Q: What does this binder have to deal with on its target, a MoaD/ThiS family protein from the TACK group of archaea?

A: Above all a lysine on a helix, ringed by acidic and greasy neighbours. The family consists of small sulfur carriers with a ubiquitin-like fold.

Q: Here are the two sequences, each numbered straight along its chain, with no antibody numbering scheme. The starting binder is a nanobody.
Target: MITIKIRALFHLKDMLGARELTLKLKEGATIKDLIQILIERYGDKVESVLIGPNGKLNPIITILVNGLQIDFFNGINTTLADGDTVSFIPPVGGG
Starting nanobody: QVQLVESGGGLVQAGGSLKVSCAASGRTFNLEDMAWFRQAPGKEREFVSGIFRSGFAYYADSVKGRFTISRDNTKNTVSLQMDSLKPEDTAVYYCAASTEWTFRIRRKGSYDYWGQGTQVTVSS

Here is the predicted structure of the unmutated complex.
């Protein structure tokens, strides 16, 4: 099992009911797995925010692993490690 | 193009076990999501279980704890071990696959490729 810290920044905290939470995942879990687990646990609150009409990740949401965008790694297939922090960030400041 | 072929269906007594398997062939290098659906006579095709390329598995509530999905990405196969079978599990079981990932894994519309199905019959 690995332990991951989830941060939902700015107004996104509403989808989790908290600014921060901790989840335990199987070793080898990816960002895709994490997002699916959040959808299964929180339902429409998470799905309406993170998922676009095509069933893919909403492109206006930024996802960071330990401060770096997932595009720097393997996108939604980025593998997580114990102690990683995953942050969800909306478009902010009117630009 | 991907072709899916199911196998392993049959007749089993209630309380028994059965394993169904699905082999994918063709352009399989980009297979992402794979799933089992089932359809009983007179009913809509319903989600049974799904599995990501990572090995993360998801189950319909009605089969959770009794069914185990597994996947071999090297052989491009997906299997469903069905234990504690009930007459209500009687259905044609369909293998499904997609080359594009989605977070709507429980929807039949999320899958582009389908097998022809294998019959599972559970006698009381």
């Amino acid at each position: 099992m690995i332990t991951i810290k989830i941060r939902a920044l700015f107004h996104l905290k509403d989808m989790l009911g908290a600014r921060e939470l901790t989840l335990k995942l199987k070793e080898g879990a990816t960002i895709k797995d994490l997002i699916q687990i959040l959808i299964e646990r929180y339902g429409d609150k998470v799905e309406s925010v993170l998922i676009g009409p095509n069933g893919k990740l909403n492109p206006i949401i930024t996802i960071l692993v330990n401060g770096l965008q997932i595009d720097f790694f393997n996108g939604i297939n980025t593998t997580l490690a114990d102690g990683d922090t995953v942050s969800f960030i909306p478009p902010v400041g009117g630009g | 193009q991907v072709q899916l072929v199911e196998s392993g269906g049959g007749l089993v007594q209630a309380g028994g076990s059965l394993k169904v398997s699905c082999a994918a062939s063709g352009r399989t290098f980009n297979l992402e999501d794979m799933a089992w659906f089932r359809q009983a006579p007179g009913k809509e095709r319903e989600f049974v279980s799904g599995i990501f390329r990572s090995g993360f598995a998801y189950y319909a509530d009605s089969v959770k704890g009794r069914f185990t999905i597994s996947r071999d990405n090297t052989k491009n196969t997906v299997s469903l071990q069905m234990d504690s079978l009930k007459p209500e599990d009687t259905a044609v079981y369909y293998c499904a696959a997609s080359t594009e990932w989605t977070f709507r894994i429980r929807r039949k519309g999320s899958y582009d490729y389908w097998g022809q199905g294998t019959q599972v019959t559970v006698s009381s």
Which lysine do you mean, and how does the nanobody meet it?

A: The target's K32. In the starting model, the binder's E32 and D33 in CDR1 form salt bridges with it, while F52 in CDR2 and W101 and F103 in CDR3 pack against it. Nearby, the binder's R106 pairs with the target's E40, and R104 with its E47. Every structure and every effect on binding discussed here is computed, not measured at the bench.

Q: Start in CDR2, with the double mutation F56→L and Y58→H. F56 packs on the target's K26, A29, D33 and I37; Y58 packs on its Q36 and E40. How does the variant compare with the starting design, our first reference?

A: It scores level, so the reference stays. L56 keeps D33 and I37 but leaves K26 and A29, and H58 keeps only Q36. Perhaps the contacts that remain are enough to compensate for the smaller side chains.

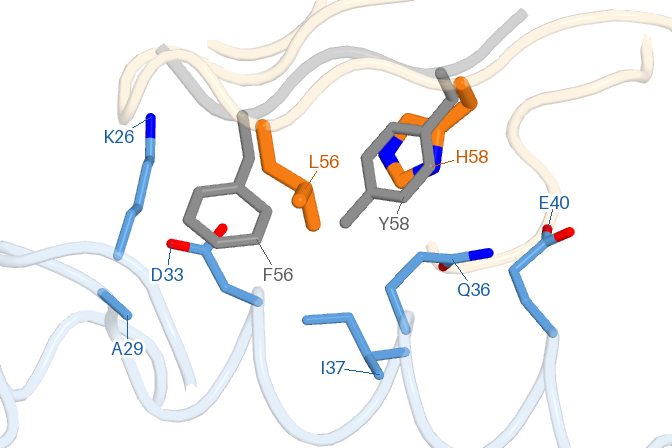
F56→L and Y58→H, old side chains gray and new ones orange, with the target's K26, A29, D33, Q36, I37 and E40 in blue. Dashes in these pictures mark polar contacts in a single prediction; the text goes by what most predictions agree on, which may be fewer bonds.

Q: Now CDR3, and R104→T. R104 forms a salt bridge with the target's E47, hydrogen-bonds to the backbone of P53, and packs on P53 and G55.

A: No real change in predicted affinity, and the reference stands. T104 touches only G55, but the binder's R107 now forms a salt bridge with E47. That replacement charge pair may offset what R104 gave.

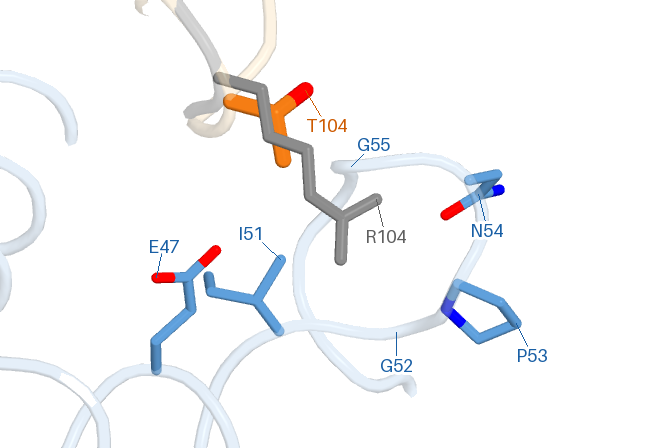
R104→T beside the target's E47, I51, G52, P53, N54 and G55.

Q: Back to position 56, this time F56→K. The phenylalanine's contacts are the ones you listed: K26, A29, D33 and I37 on the target.

A: This variant scores far below the reference, which is kept. The model doesn't place K56 reliably, so there are no new contacts to read. A likely reason is that a charged chain replaces a greasy ring beside A29 and I37, with the target's own K26 close by.

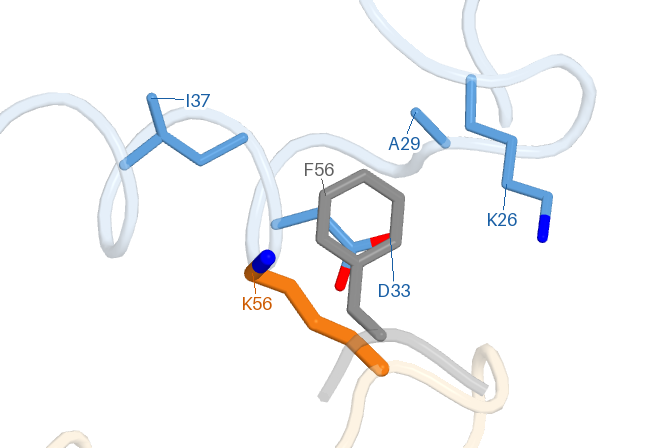
F56→K near the target's K26, A29, D33 and I37.

Q: Take F52→L in CDR2 together with W101→D in CDR3. F52 packs on the target's K32, D33 and Q36. W101 packs on K32, K56 and I76, and its backbone hydrogen-bonds to K56.

A: The pair scores above the reference and becomes the new one. L52 still packs on K32 and Q36. D101 forms a salt bridge with K32 and packs on it and I76, giving up K56. R107 also pairs with E47, and F103 gains a backbone hydrogen bond to Q36 while its side chain leaves that residue; T102 loses its bond to the backbone of G55. A negative charge facing K32 is a plausible source of the gain, though the two mutations aren't separated.

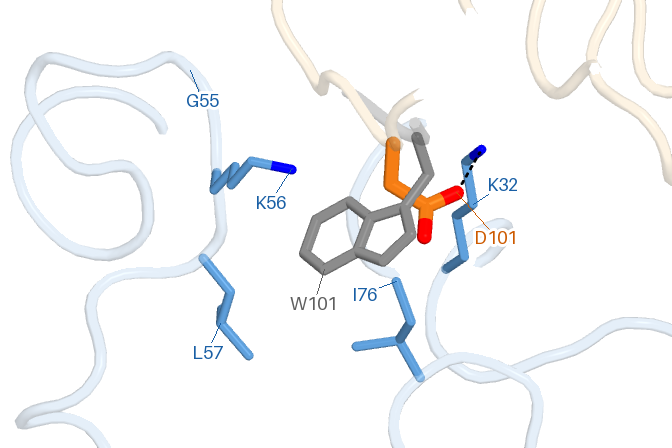
W101→D with the target's K32, G55, K56, L57 and I76.

Q: From that reference, try L52→M with R106→L in CDR3. L52 packs on the target's K32 and Q36, and R106 forms a salt bridge with its E40.

A: Affinity is expected to fall sharply, so the reference holds. Neither new side chain gets a trustworthy position. Leucine can't pair with E40 as arginine does, which may matter, but the double mutation doesn't show which change does the harm.

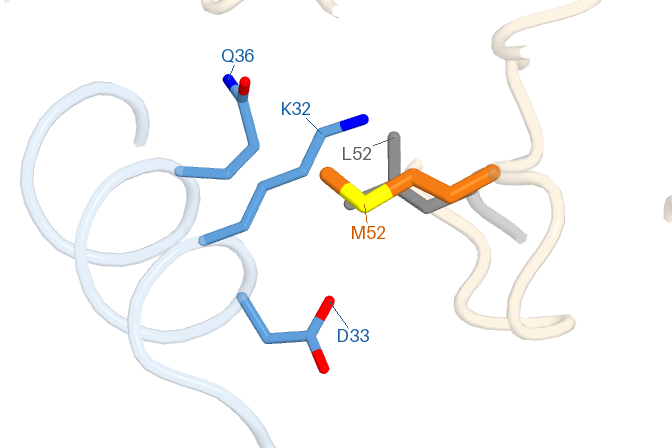
L52→M with the target's K32, D33 and Q36.

Q: What about R104→Y? In the present reference R104 pairs with the target's E47, packs on E47 and G55, and hydrogen-bonds to the backbone of G52 and P53.

A: This mutation is expected to enhance affinity, and the variant becomes the reference. Y104 packs on E47, I51, N54 and G55 and keeps the bond to the backbone of G52. In addition, D101's backbone hydrogen-bonds to K56, and F103 reaches I76. The broad aromatic ring probably covers this loop better, while R107 still answers E47's charge.

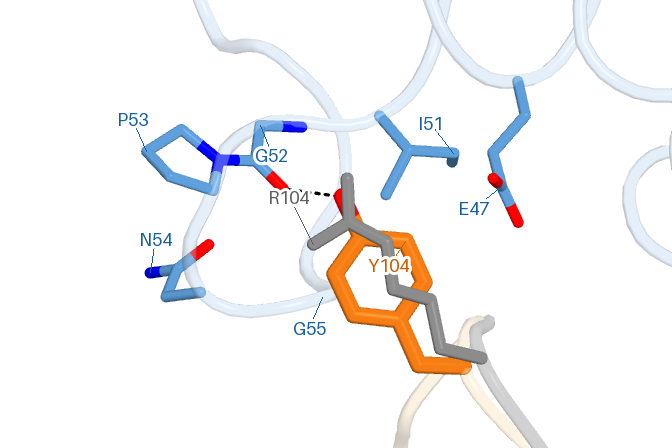
R104→Y over the target's E47, I51, G52, P53, N54 and G55.

Q: Next, Y58→L with T102→I. Y58 packs on the target's Q36 and E40; T102 makes only marginal contact with K32, Q36 and G55.

A: It scores below the reference, which remains. L58 holds E40 but not Q36, and I102 is as marginal as the threonine was. F56 moves onto Q36, leaving K26 and A29, and S54 loses a backbone hydrogen bond to K26. The contacts don't settle which mutation is responsible.

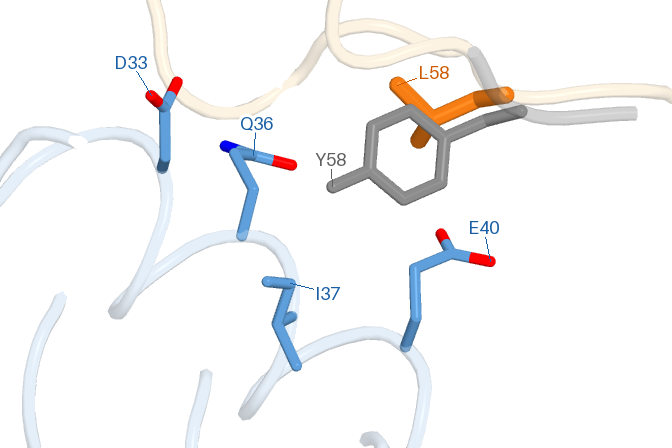
Y58→L with the target's D33, Q36, I37 and E40.

Q: And E100→G, in CDR3? E100 forms a salt bridge with the target's K56.

A: The variant falls far below the reference, so E100 stays. G100 offers only a backbone hydrogen bond to K32. T102 regains its bond to the backbone of G55 and F103 packs on Q36, but D101 no longer packs on K32, F56 leaves A29, and S54 loses its backbone bond to K26. Losing the negative charge opposite K56 is the likeliest cause.

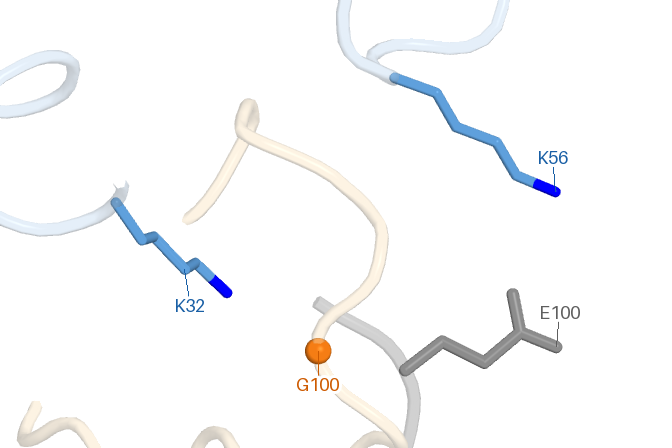
E100→G with the target's K32 and K56.

Q: Suppose Y58→L comes instead with T99→S. Y58 touches Q36 and E40 as before, and T99 has no steady contact with the target.

A: This one scores above the reference and replaces it. L58 packs on both Q36 and E40, and S99 still touches nothing steadily. F56 again trades K26 and A29 for Q36, and S54 again loses its backbone bond to K26. Those losses also occur in the variant with T102→I, so they can't explain the different outcomes. Leucine at 58 is evidently tolerated, but its share of the gain is unknown.

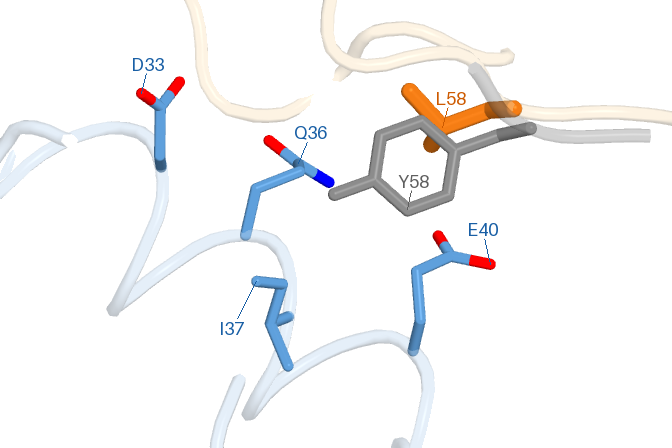
Y58→L, from the variant that also carries T99→S, with the target's D33, Q36, I37 and E40.

Q: Turn to F103→M. F103 packs on the target's K32, I35, I39, I51, K56, L57 and I76, and shares a backbone-to-backbone hydrogen bond with G55.

A: Affinity is expected to drop, and the reference is unchanged. M103 keeps the G55 bond and most of the packing, and adds a backbone bond to Q36, but it leaves K32 and I39. Around it, R106 and L58 let go of E40, where the binder's K64 forms a salt bridge instead; Y104 leaves N54, F56 reaches D33, and T102's backbone bonds to K32. Methionine, lacking a ring, probably fills this greasy site less well.

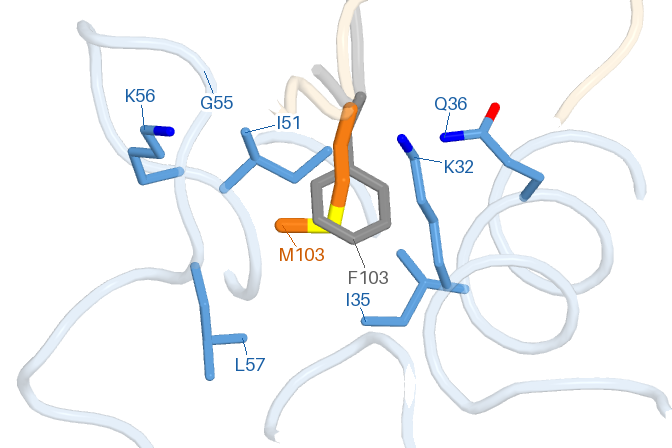
F103→M among the target's K32, I35, Q36, I51, G55, K56 and L57.

Q: Now L52→Q with Y104→L. L52 packs on the target's K32. Y104 packs on E47, I51, N54 and G55 and hydrogen-bonds to the backbone of G52.

A: It scores far below the reference, which is retained. Q52 keeps K32 and even adds a hydrogen bond to Q36, but L104 holds only E47 and G55. Leucine has neither the ring nor the hydroxyl of tyrosine, a probable part of the loss, though Q52 can't be cleared.

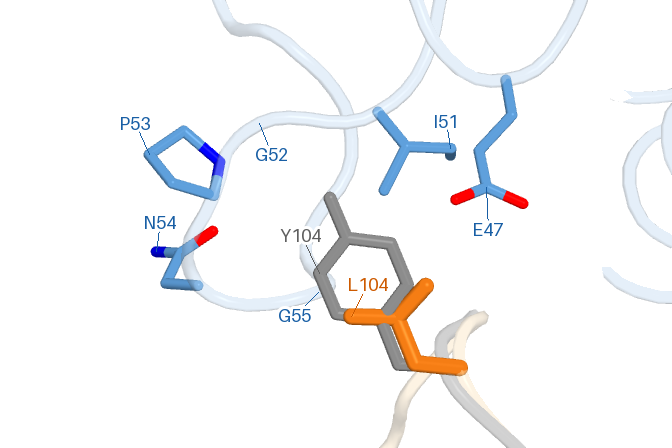
Y104→L with the target's E47, I51, G52, P53, N54 and G55.

Q: Position 56 once more, with F56→I. In this reference F56 packs on the target's Q36 and I37.

A: The variant scores below the reference, and F56 is kept. I56 packs on D33 and I37, giving up Q36. The smaller, ringless chain may fit less well, but F56→L came out level in the starting design alongside Y58→H, so the preference for a ring may depend on its surroundings.

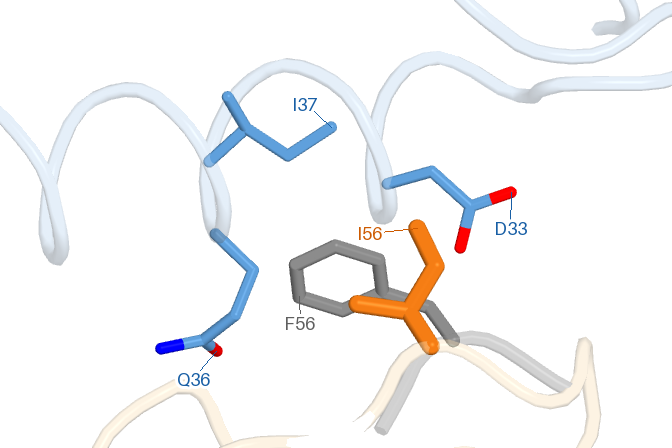
F56→I with the target's D33, Q36 and I37.

Q: Try L58→E with F103→L. L58 packs on the target's Q36 and E40, and F103 has the broad contacts already described.

A: A steep predicted loss, so the reference stays. E58 sits near E40, which carries the same charge. L103 drops K32 and I39, adding a backbone bond to Q36. The salt bridges E100 to K56 and R106 to E40 disappear, as does Y104's contact with N54; K64 pairs with E40, F56 reaches D33, and T102's backbone bonds to K32. Repulsion at E40 probably contributes, but the two mutations can't be told apart.

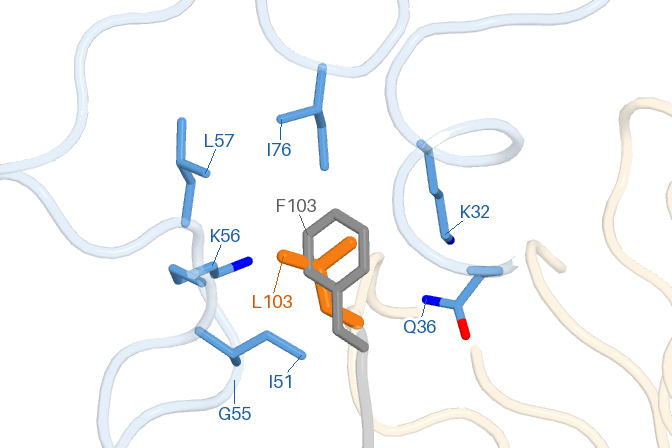
F103→L with the target's K32, Q36, I51, G55, K56, L57 and I76.

Q: What of D101→K with R106→K? D101 forms a salt bridge with the target's K32, packs on K32 and I76, and makes a backbone hydrogen bond to K56. R106 pairs with E40.

A: It scores far below, and the reference stands. Neither lysine is placed with confidence. K101 would set a positive charge near the target's K32, a likely problem; K106 keeps its charge, but its own effect isn't isolated.

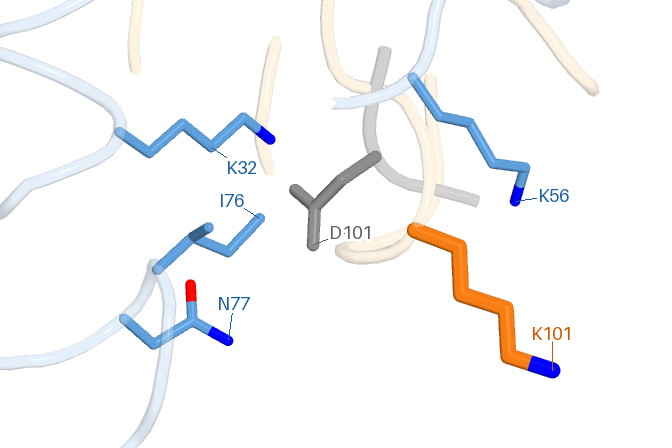
D101→K with the target's K32, K56, I76 and N77.

Q: And L52→F with S54→T? L52 packs on the target's K32, and S54 hydrogen-bonds to its D33.

A: The two designs come out even, so the reference is kept. F52 packs on K32, D33 and Q36; T54 keeps its hydrogen bond to D33 and packs on it too, and F56 also reaches D33. The contacts don't explain why this extra packing brings no predicted gain.

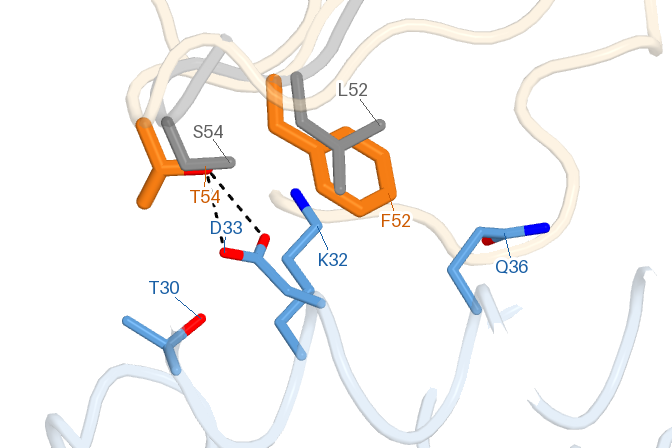
L52→F and S54→T with the target's T30, K32, D33 and Q36.

Q: Consider the binder's own D33→E, with L52→E. That D33 forms a salt bridge with the target's K32, and L52 packs on the same lysine.

A: Affinity is expected to collapse, and the reference is unchanged. Neither glutamate has a dependable position. E33 keeps the charge on a longer chain, while E52 swaps a greasy side chain for a charged one; either could be at fault.

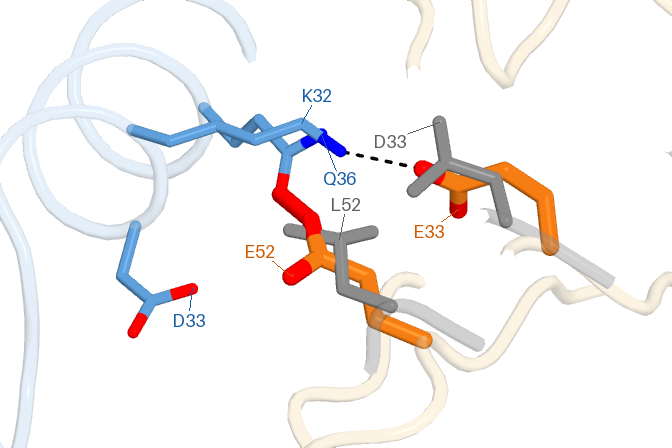
L52→E and D33→E with the target's K32, D33 and Q36.

Q: Which design stands as the best, then?

A: The reference carrying F52→L, W101→D, R104→Y, Y58→L and T99→S. It scores far above the starting design, and its modelled interface is confident.
Best design: QVQLVESGGGLVQAGGSLKVSCAASGRTFNLEDMAWFRQAPGKEREFVSGILRSGFALYADSVKGRFTISRDNTKNTVSLQMDSLKPEDTAVYYCAASSEDTFYIRRKGSYDYWGQGTQVTVSS

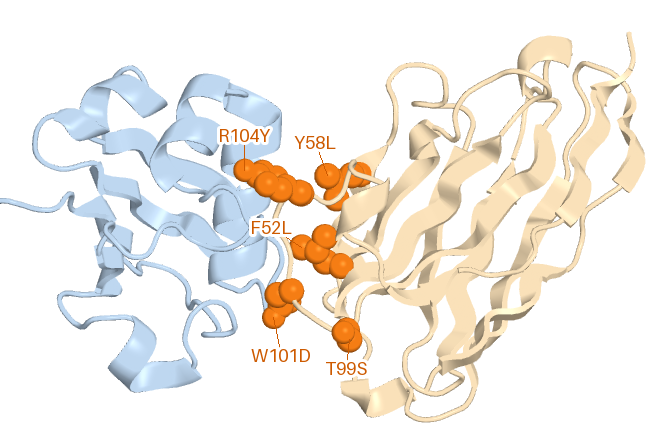
The whole final complex, target pale blue and binder pale orange, with the side chains that differ from the start as orange spheres.

Q: So what does this target want from a binder?

A: The predictions favor acids facing its lysines: E100 for K56, where glycine costs dearly, and D101 for K32, alongside D33 in CDR1. The evidence for 101 and 33 comes from paired mutations, so it is less certain. They also favor a large aromatic at 103, buried among I35, I39, I51, L57 and I76; methionine alone does worse there. At 104, tyrosine suits the loop from I51 to G55, with R107 left to pair with E47.

In CDR2, position 56 favors a greasy side chain, preferably phenylalanine, and lysine is best avoided. Leucine works at 58, where an acid would face E40. Position 52 accepts leucine or phenylalanine, while the variants with methionine, glutamine or glutamate there all do badly, each with a second mutation that may share the blame. R106 is worth keeping as E40's partner, though that too rests on paired changes. The broad lesson is to match charge at the rim, fill the greasy centre with rings, and avoid placing like charges together.